The target is a gamma-glutamylcyclotransferase AIG2-like domain-containing protein from Actinomycetota, possibly just one domain of it.

Target sequence: MEKPPVFVYGTLKQGEKLFHHISHTVKEILPAYIEGTLYDTPFGYPLLVCGNAEDSPRITGTLLIPLDDLYDEMVRIIDVIEGEAGFSKELKEVTLESGSRLGAIVHCYHEPPPYAQPFYGTEWP

Starting antibody Fv, numbered sequentially along each chain: VH: QVQLKQSGPGLVQPSQSLSITCTVSGFSLTKYHIHWVRQSPGKGLEWLGVIDKDGDTLYNTPFTSRLSINKDNSKSQVFFKMNSLQSNDTAIYYCARLEVRNGELSIYWGQGTLVTVSA VL: DILLTQSPVILSVSPGERVSFSCRASQSVRAQLHWYQQRTNGSPRLLIKYANQLDSGIPSRFSGSGSGTDFTLSINSVESEDIADYYCQQVFDYPKTFGAGTKLELK

Predicted starting complex, target first:
């Protein structure tokens, strides 16, 4: 998929602390789900460990669809923010409320870091 | 050893440009972010912006129109440029490496560059 | 931008006294607050990270507490080497703002 949208599940969701940095780039916001394990951190943001469809919980987030001429700007800003916190940029399938699946950019870890804390839910906060 | 060495102090006339080179050693710019912070008598410590490992930038809003941060990974250099300086831009300018690895925050500061904007 | 208000502006104490520095944020920053020491002619030095975690190599007489909007840095027994300016920084949102600082001086 050329120019996949971005799946967000934490501080970049609409209504969360960092959304204002990218709000001007957003065309559409859709509820979406990804397979993985969600952790809390002592740093005020969640951490997703990306999983596989059969064995991982379904985590609630949103899909950010950029305005056509602002795609690169949205991704750049998100990459700076997420990269500072050590997240890996991955292409993963997400599921829309319609049941449709599509590829999306996700910032996640491959395994929980030592500071990851249990999170007992499927949607942060 | 991790080091960040900045180009020397500067005298800048009003409305001119400031350029500072931050040369790093002991790590690769392809793996770490570099932040810029200044310190002035009037506003104290101010975060100016960041350039990430991939070369993307995020600037503090008042500086977006006149600040440009770039880098050359092969030369281990980060370039800070700010245009249209005025007297209240007189400050010590720092580059810094800030990172979180395995829950451990580390910060390495450059030595600072005193920039004086002549009256 | 998140405003950090430090108080007092100047603390004057005798060696051996306990001292506390206050930092208040204009909105919750949860635990995303750091404390720095800056001696004359030095670069800032990280003391406390994430409100209450002592950085490596920092003497145990330093401690931090608080969350949300109210934060405190404490020195249990001030030593002459502690004479410096002290700053808080929030890292909850961009721009990562600093307080204006508190100067610690000896009587």

All structures and binding changes here are predicted by computation, not observed in experiments.

## Trial 1: VH 56 and 58

How does VH D56→E + VH L58→G change binding?

Prediction: It erodes binding severely. In the parent, these CDR-H2 residues rest on a target helix: D56 against R76, close to the like-charged D79, and L58 against V80. Glutamate keeps the negative charge and glycine removes the hydrophobic side chain. Either could hurt, but the variant cannot be placed reliably.

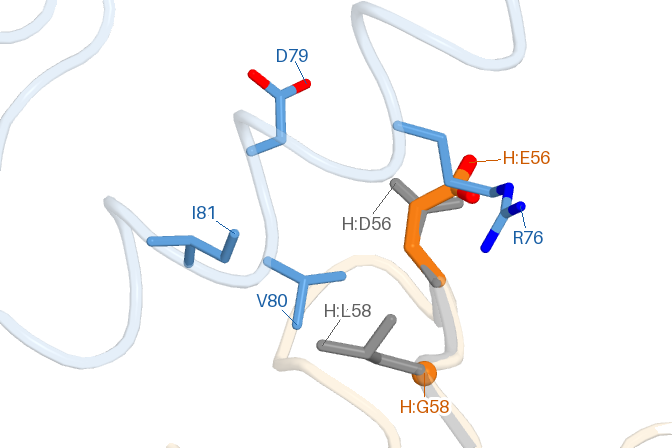
VH D56→E + L58→G laid onto the parent's pose near target R76, D79, V80 and I81, with old side chains gray, new ones orange and target residues blue. Each close-up shows one of several predicted models, with close polar atoms joined by dashes; the text follows the consensus of the predictions, so the two can differ.

## Trial 2: VH 52 and VL 50

Does VH D52→Y + VL Y50→S make a better or a worse binder?

Prediction: A worse binder. VH D52 sits against target V80, and VL Y50 against target F43. Tyrosine may crowd the first site, while serine gives up a ring at the second. Without a dependable model of the complex, both explanations are guesses.

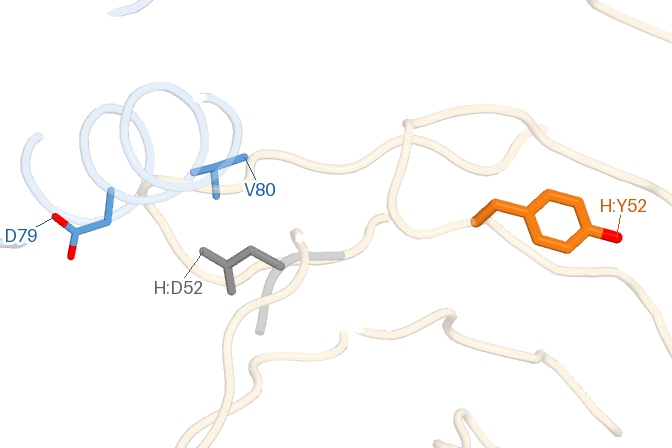
VH D52→Y laid onto the parent's pose beside target D79 and V80.

## Trial 3: VH 98 and VL 92

Would VH L98→Y + VL F92→R bind more weakly or more strongly than the parent?

Prediction: Much more weakly, most likely. VH L98 only grazes target E84, while VL F92 lies against target K17 and hydrogen-bonds to it through the backbone. Arginine beside that lysine could be repelled, though the variant's placement is uncertain and neither mutation is tested alone.

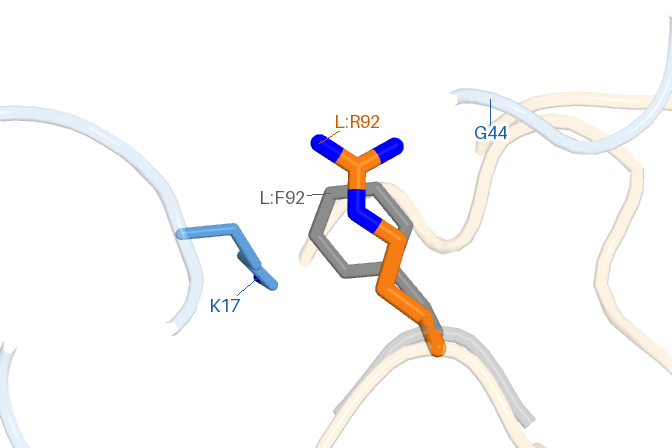
VL F92→R with target K17 and G44.

## Trial 4: VH 102 and VL 32

What's the verdict on VH N102→R + VL Q32→R?

Prediction: Strongly unfavorable. VH N102 just brushes target P114 and Y115. VL Q32 has more to lose, since it both touches target F43 and hydrogen-bonds to its backbone. Arginine might spoil that fit, but no trustworthy pose emerges to show which mutation is responsible.

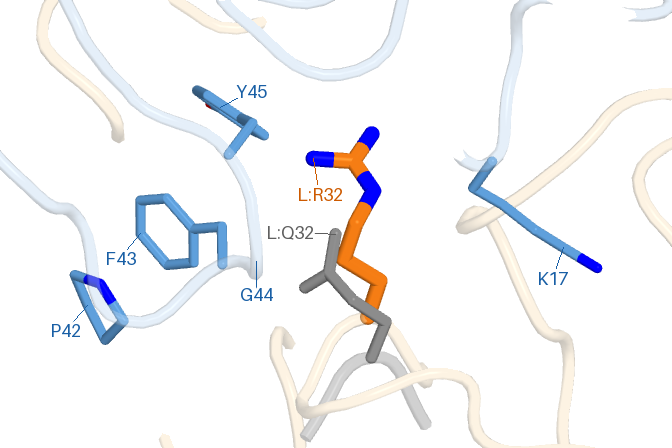
VL Q32→R with target K17, P42, F43, G44 and Y45.

## Trial 5: VH 56 and VL 50

Is binding gained or reduced with VH D56→N + VL Y50→W?

Prediction: Gained. Asparagine keeps aspartate's shape and its contact with target R76, without putting a negative charge near target D79. Tryptophan meets target F43 just as tyrosine did. This trial cannot separate their contributions, and both carry forward into the new parent.

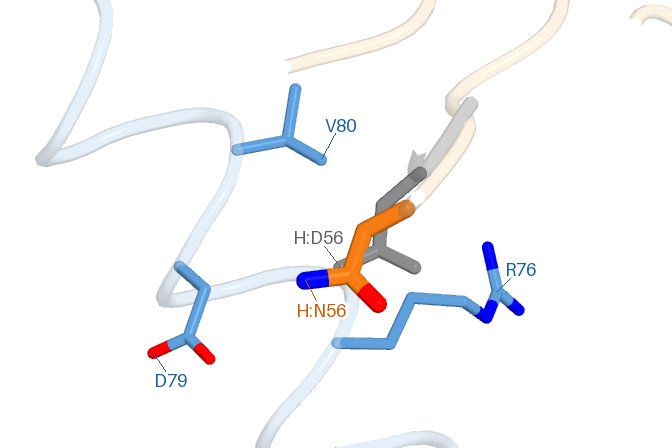
VH D56→N with target R76, D79 and V80.

## Trial 6: VL 50

What is the expected effect of reverting VL W50→Y?

Prediction: Essentially none. Either ring lies against target F43, so tryptophan's extra surface seems to add little. That points to VH N56 as the source of the previous gain. The parent keeps W50.

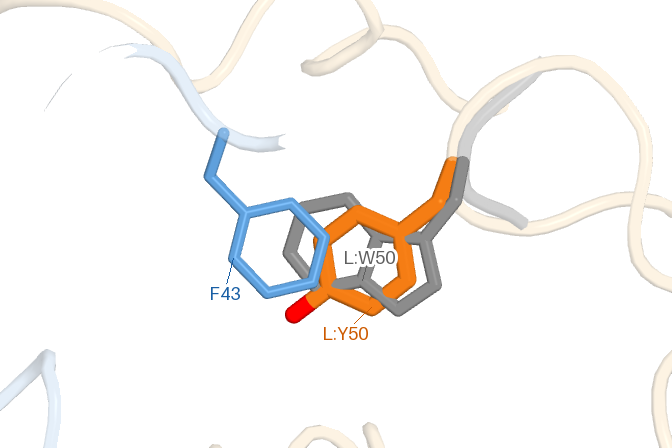
VL W50→Y beside target F43.

## Trial 7: VH 56

How does reverting VH N56→D change binding?

Prediction: It erodes binding. The contact with target R76 survives, but the negative charge returns beside target D79. Aspartate might seem a natural partner for arginine, yet repulsion from the neighboring acid apparently outweighs any attraction. N56 stays.

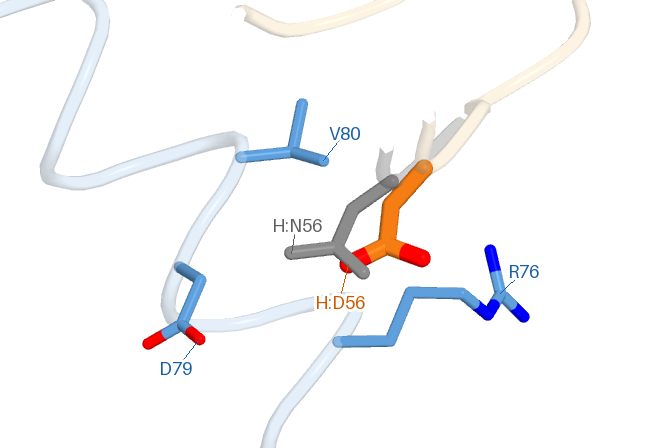
VH N56→D with target R76, D79 and V80.

## Trial 8: VH 56 and 100

Does VH N56→D + VH V100→R make a better or a worse binder?

Prediction: A far worse binder. The unfavorable aspartate replaces the asparagine at target R76, and a long, charged side chain replaces a CDR-H3 valine that skims target E84 and G86. The drop exceeds that of N56→D alone, but the modelled complex is too uncertain to say why.

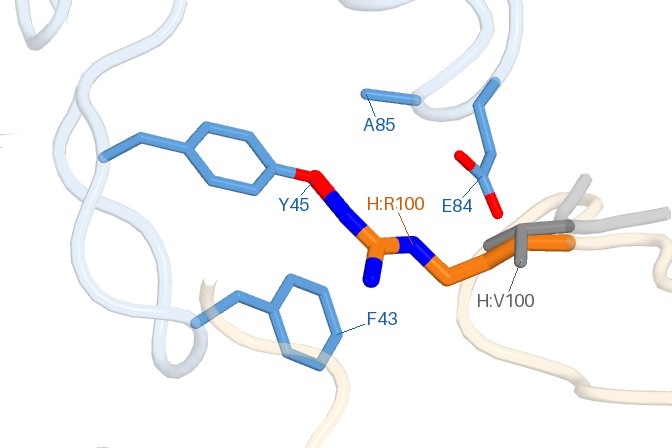
VH V100→R with target F43, Y45, E84 and A85.

## Trial 9: VH 56

Would VH N56→L bind more weakly or more strongly than the parent?

Prediction: Much more weakly, most likely. Leucine is uncharged and near asparagine in size, yet the variant finds no convincing pose. Avoiding negative charge is evidently not enough. A polar amide may suit the charged surroundings of target R76 and D79 better than a hydrocarbon does.

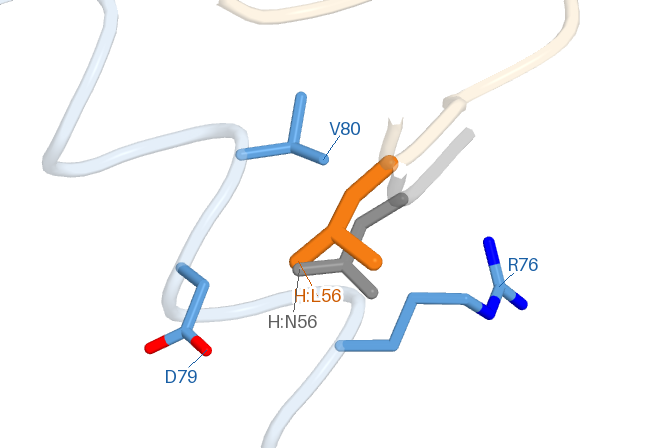
VH N56→L with target R76, D79 and V80.

## Trial 10: VH 56 and VL 96

What's the verdict on VH N56→V + VL K96→D?

Prediction: Unfavorable, with weaker binding. Valine still touches target R76, but VL 96 loses its salt bridge to target E84 and makes no stable contact in its place. VL D93 also loses its packing against target L18.

CDR-H3 picks up new interactions: VH R101 forms a salt bridge with target E84 and a backbone hydrogen bond to target Y45, and VH N102 bonds to E84 backbone to backbone. These apparently fail to compensate. Reversing a charge beside E84 is a plausible cost, though the valine may share the blame.

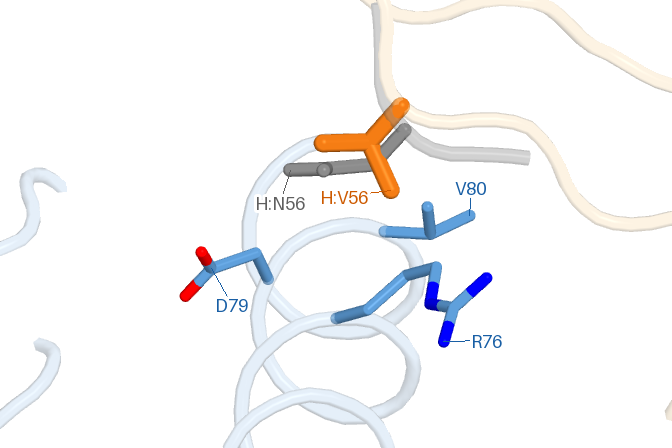
VH N56→V with target R76, D79 and V80.

## Trial 11: VH 100

Is binding gained or reduced with VH V100→R alone?

Prediction: Neither; it is about unchanged. Arginine trades valine's glancing contacts with target E84 and G86 for a hydrogen bond to target Y45, perhaps offset by the cost of pinning down a flexible side chain. So this mutation by itself does not explain the large loss in trial 8. V100 stays.

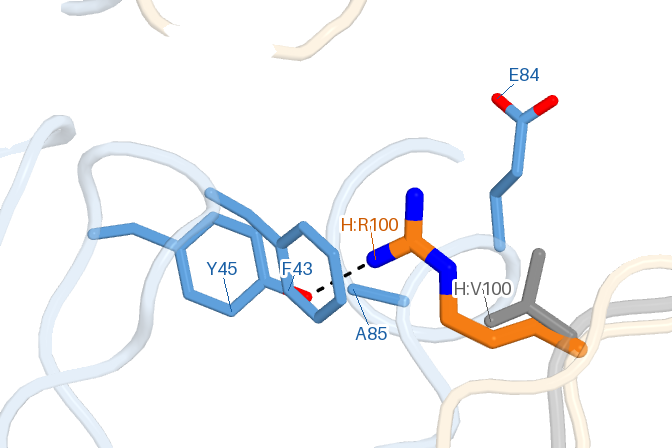
VH V100→R with target F43, Y45, E84 and A85.

## Trial 12: VL 30

What is the expected effect of VL R30→Y?

Prediction: Greatly enhanced binding. Arginine at this CDR-L1 position rests only on target G44, whereas tyrosine covers both F43 and G44. Next door, VL A31 gains a backbone-to-backbone hydrogen bond with target P42. A flat ring probably fits the phenylalanine and the exposed glycine backbone better, letting the two loops settle together. Y30 joins the parent.

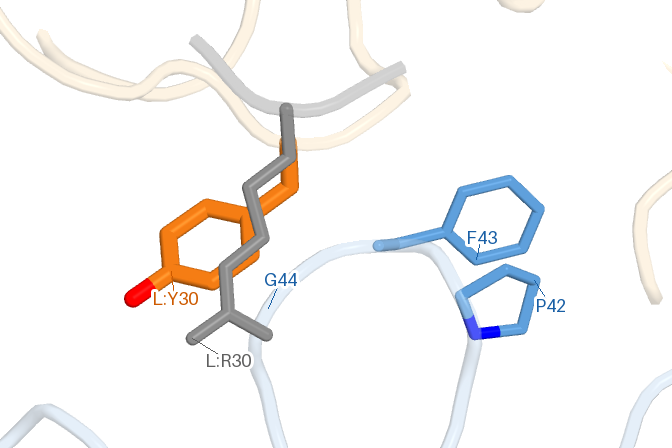
VL R30→Y with target P42, F43 and G44.

## Trial 13: VH 58 and 103

How does VH L58→T + VH G103→F change binding?

Prediction: It erodes binding severely. Threonine loses most of leucine's contact with target V80, although VL Y94 now reaches that residue. Phenylalanine packs against target F43 and Y115, where glycine only brushed Y115. The added contacts may be outweighed by the loss of leucine, or by strain in CDR-H3 without its flexible glycine. The trial cannot distinguish these.

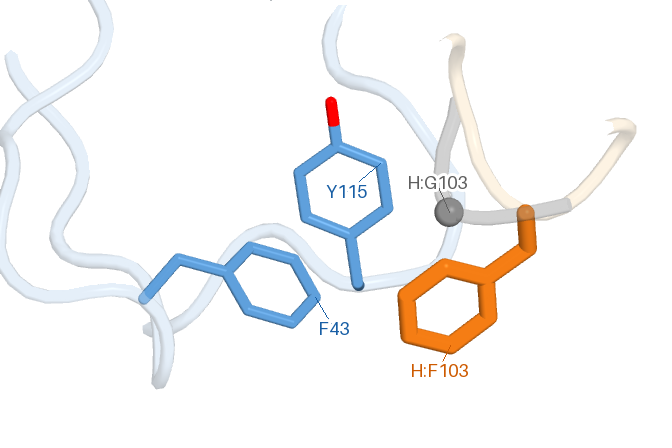
VH G103→F with target F43 and Y115.

## Trial 14: VL 92

Does VL F92→I make a better or a worse binder?

Prediction: Neither; it stays comparable. Isoleucine lies against target K17 as phenylalanine did, suggesting that a ring is not essential. New hydrogen bonds, from VL Q27 and the VL S28 backbone to target K17 and from the VH T57 backbone to target R76, bring no net gain. F92 stays.

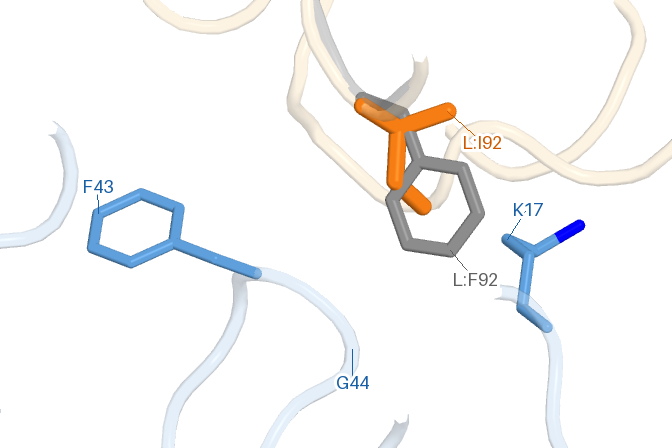
VL F92→I with target K17, F43 and G44.

## Trial 15: VH 102 and VL 50

Would VH N102→I + VL W50→I bind more weakly or more strongly than the parent?

Prediction: Probably neither; roughly equal. VH I102 packs against target Y115, where asparagine only skirted Y109, P113, P114 and Y115. VL I50 maintains the contact with target F43, and VL F92 now touches target G44. Both sites seem to tolerate isoleucine, though opposing effects could cancel. Neither mutation is kept.

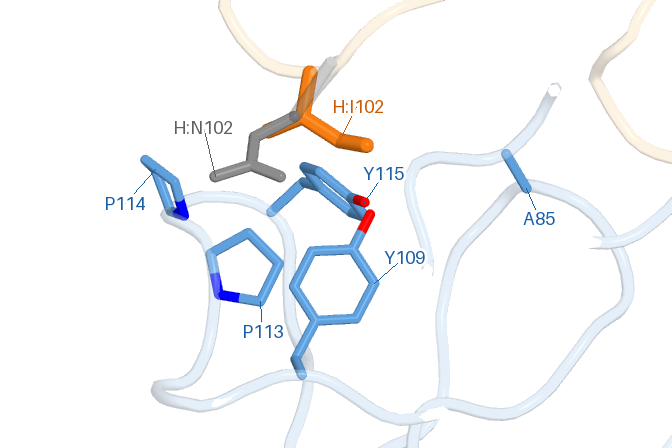
VH N102→I with target A85, Y109, P113, P114 and Y115.

## What the target wants

The best design comes from trial 12 and carries VH D56→N + VL R30→Y + VL Y50→W. It has a confidently modelled interface and is predicted to bind far better than the starting antibody.

Final sequence: VH: QVQLKQSGPGLVQPSQSLSITCTVSGFSLTKYHIHWVRQSPGKGLEWLGVIDKDGNTLYNTPFTSRLSINKDNSKSQVFFKMNSLQSNDTAIYYCARLEVRNGELSIYWGQGTLVTVSA VL: DILLTQSPVILSVSPGERVSFSCRASQSVYAQLHWYQQRTNGSPRLLIKWANQLDSGIPSRFSGSGSGTDFTLSINSVESEDIADYYCQQVFDYPKTFGAGTKLELK

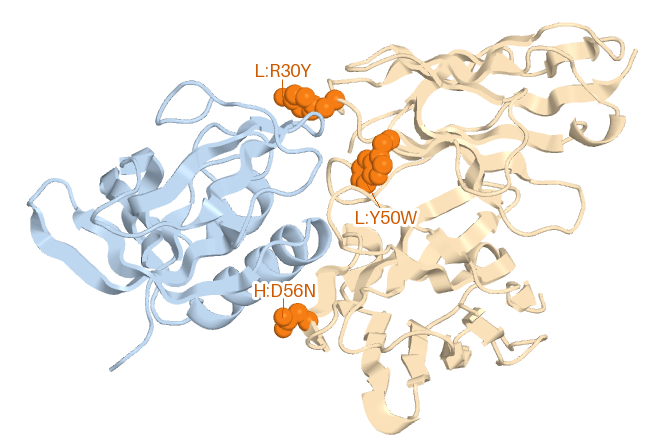
The whole final complex, with the target pale blue, the binder pale orange and side chains that differ from the start as orange spheres.

The predictions favor an aromatic ring at VL 30, covering target F43 and G44, supported by VL A31 and Q32 bonding to that loop's backbone. They also favor a neutral, polar side chain at VH 56, beside target R76 and D79, where asparagine beats both aspartate and leucine.

In the model, target E84 is held by VH H33, VH H35, VL Y94 and the positive charge of VL K96. VH D52 and L58 cover target V80, while VL D93 hydrogen-bonds to target H20 and H21. These look worth preserving, although none is mutated alone. VL 50 and VL 92 appear to accept various bulky, largely hydrophobic side chains against target F43 and K17, respectively.

The predictions argue most directly against aspartate or leucine at VH 56. From paired mutations, they also suggest caution about shrinking VH L58, reversing the charge of VL K96, or placing arginine at VL 32 or 92. Extra CDR-H3 contacts bring no predicted gain in any variant tried.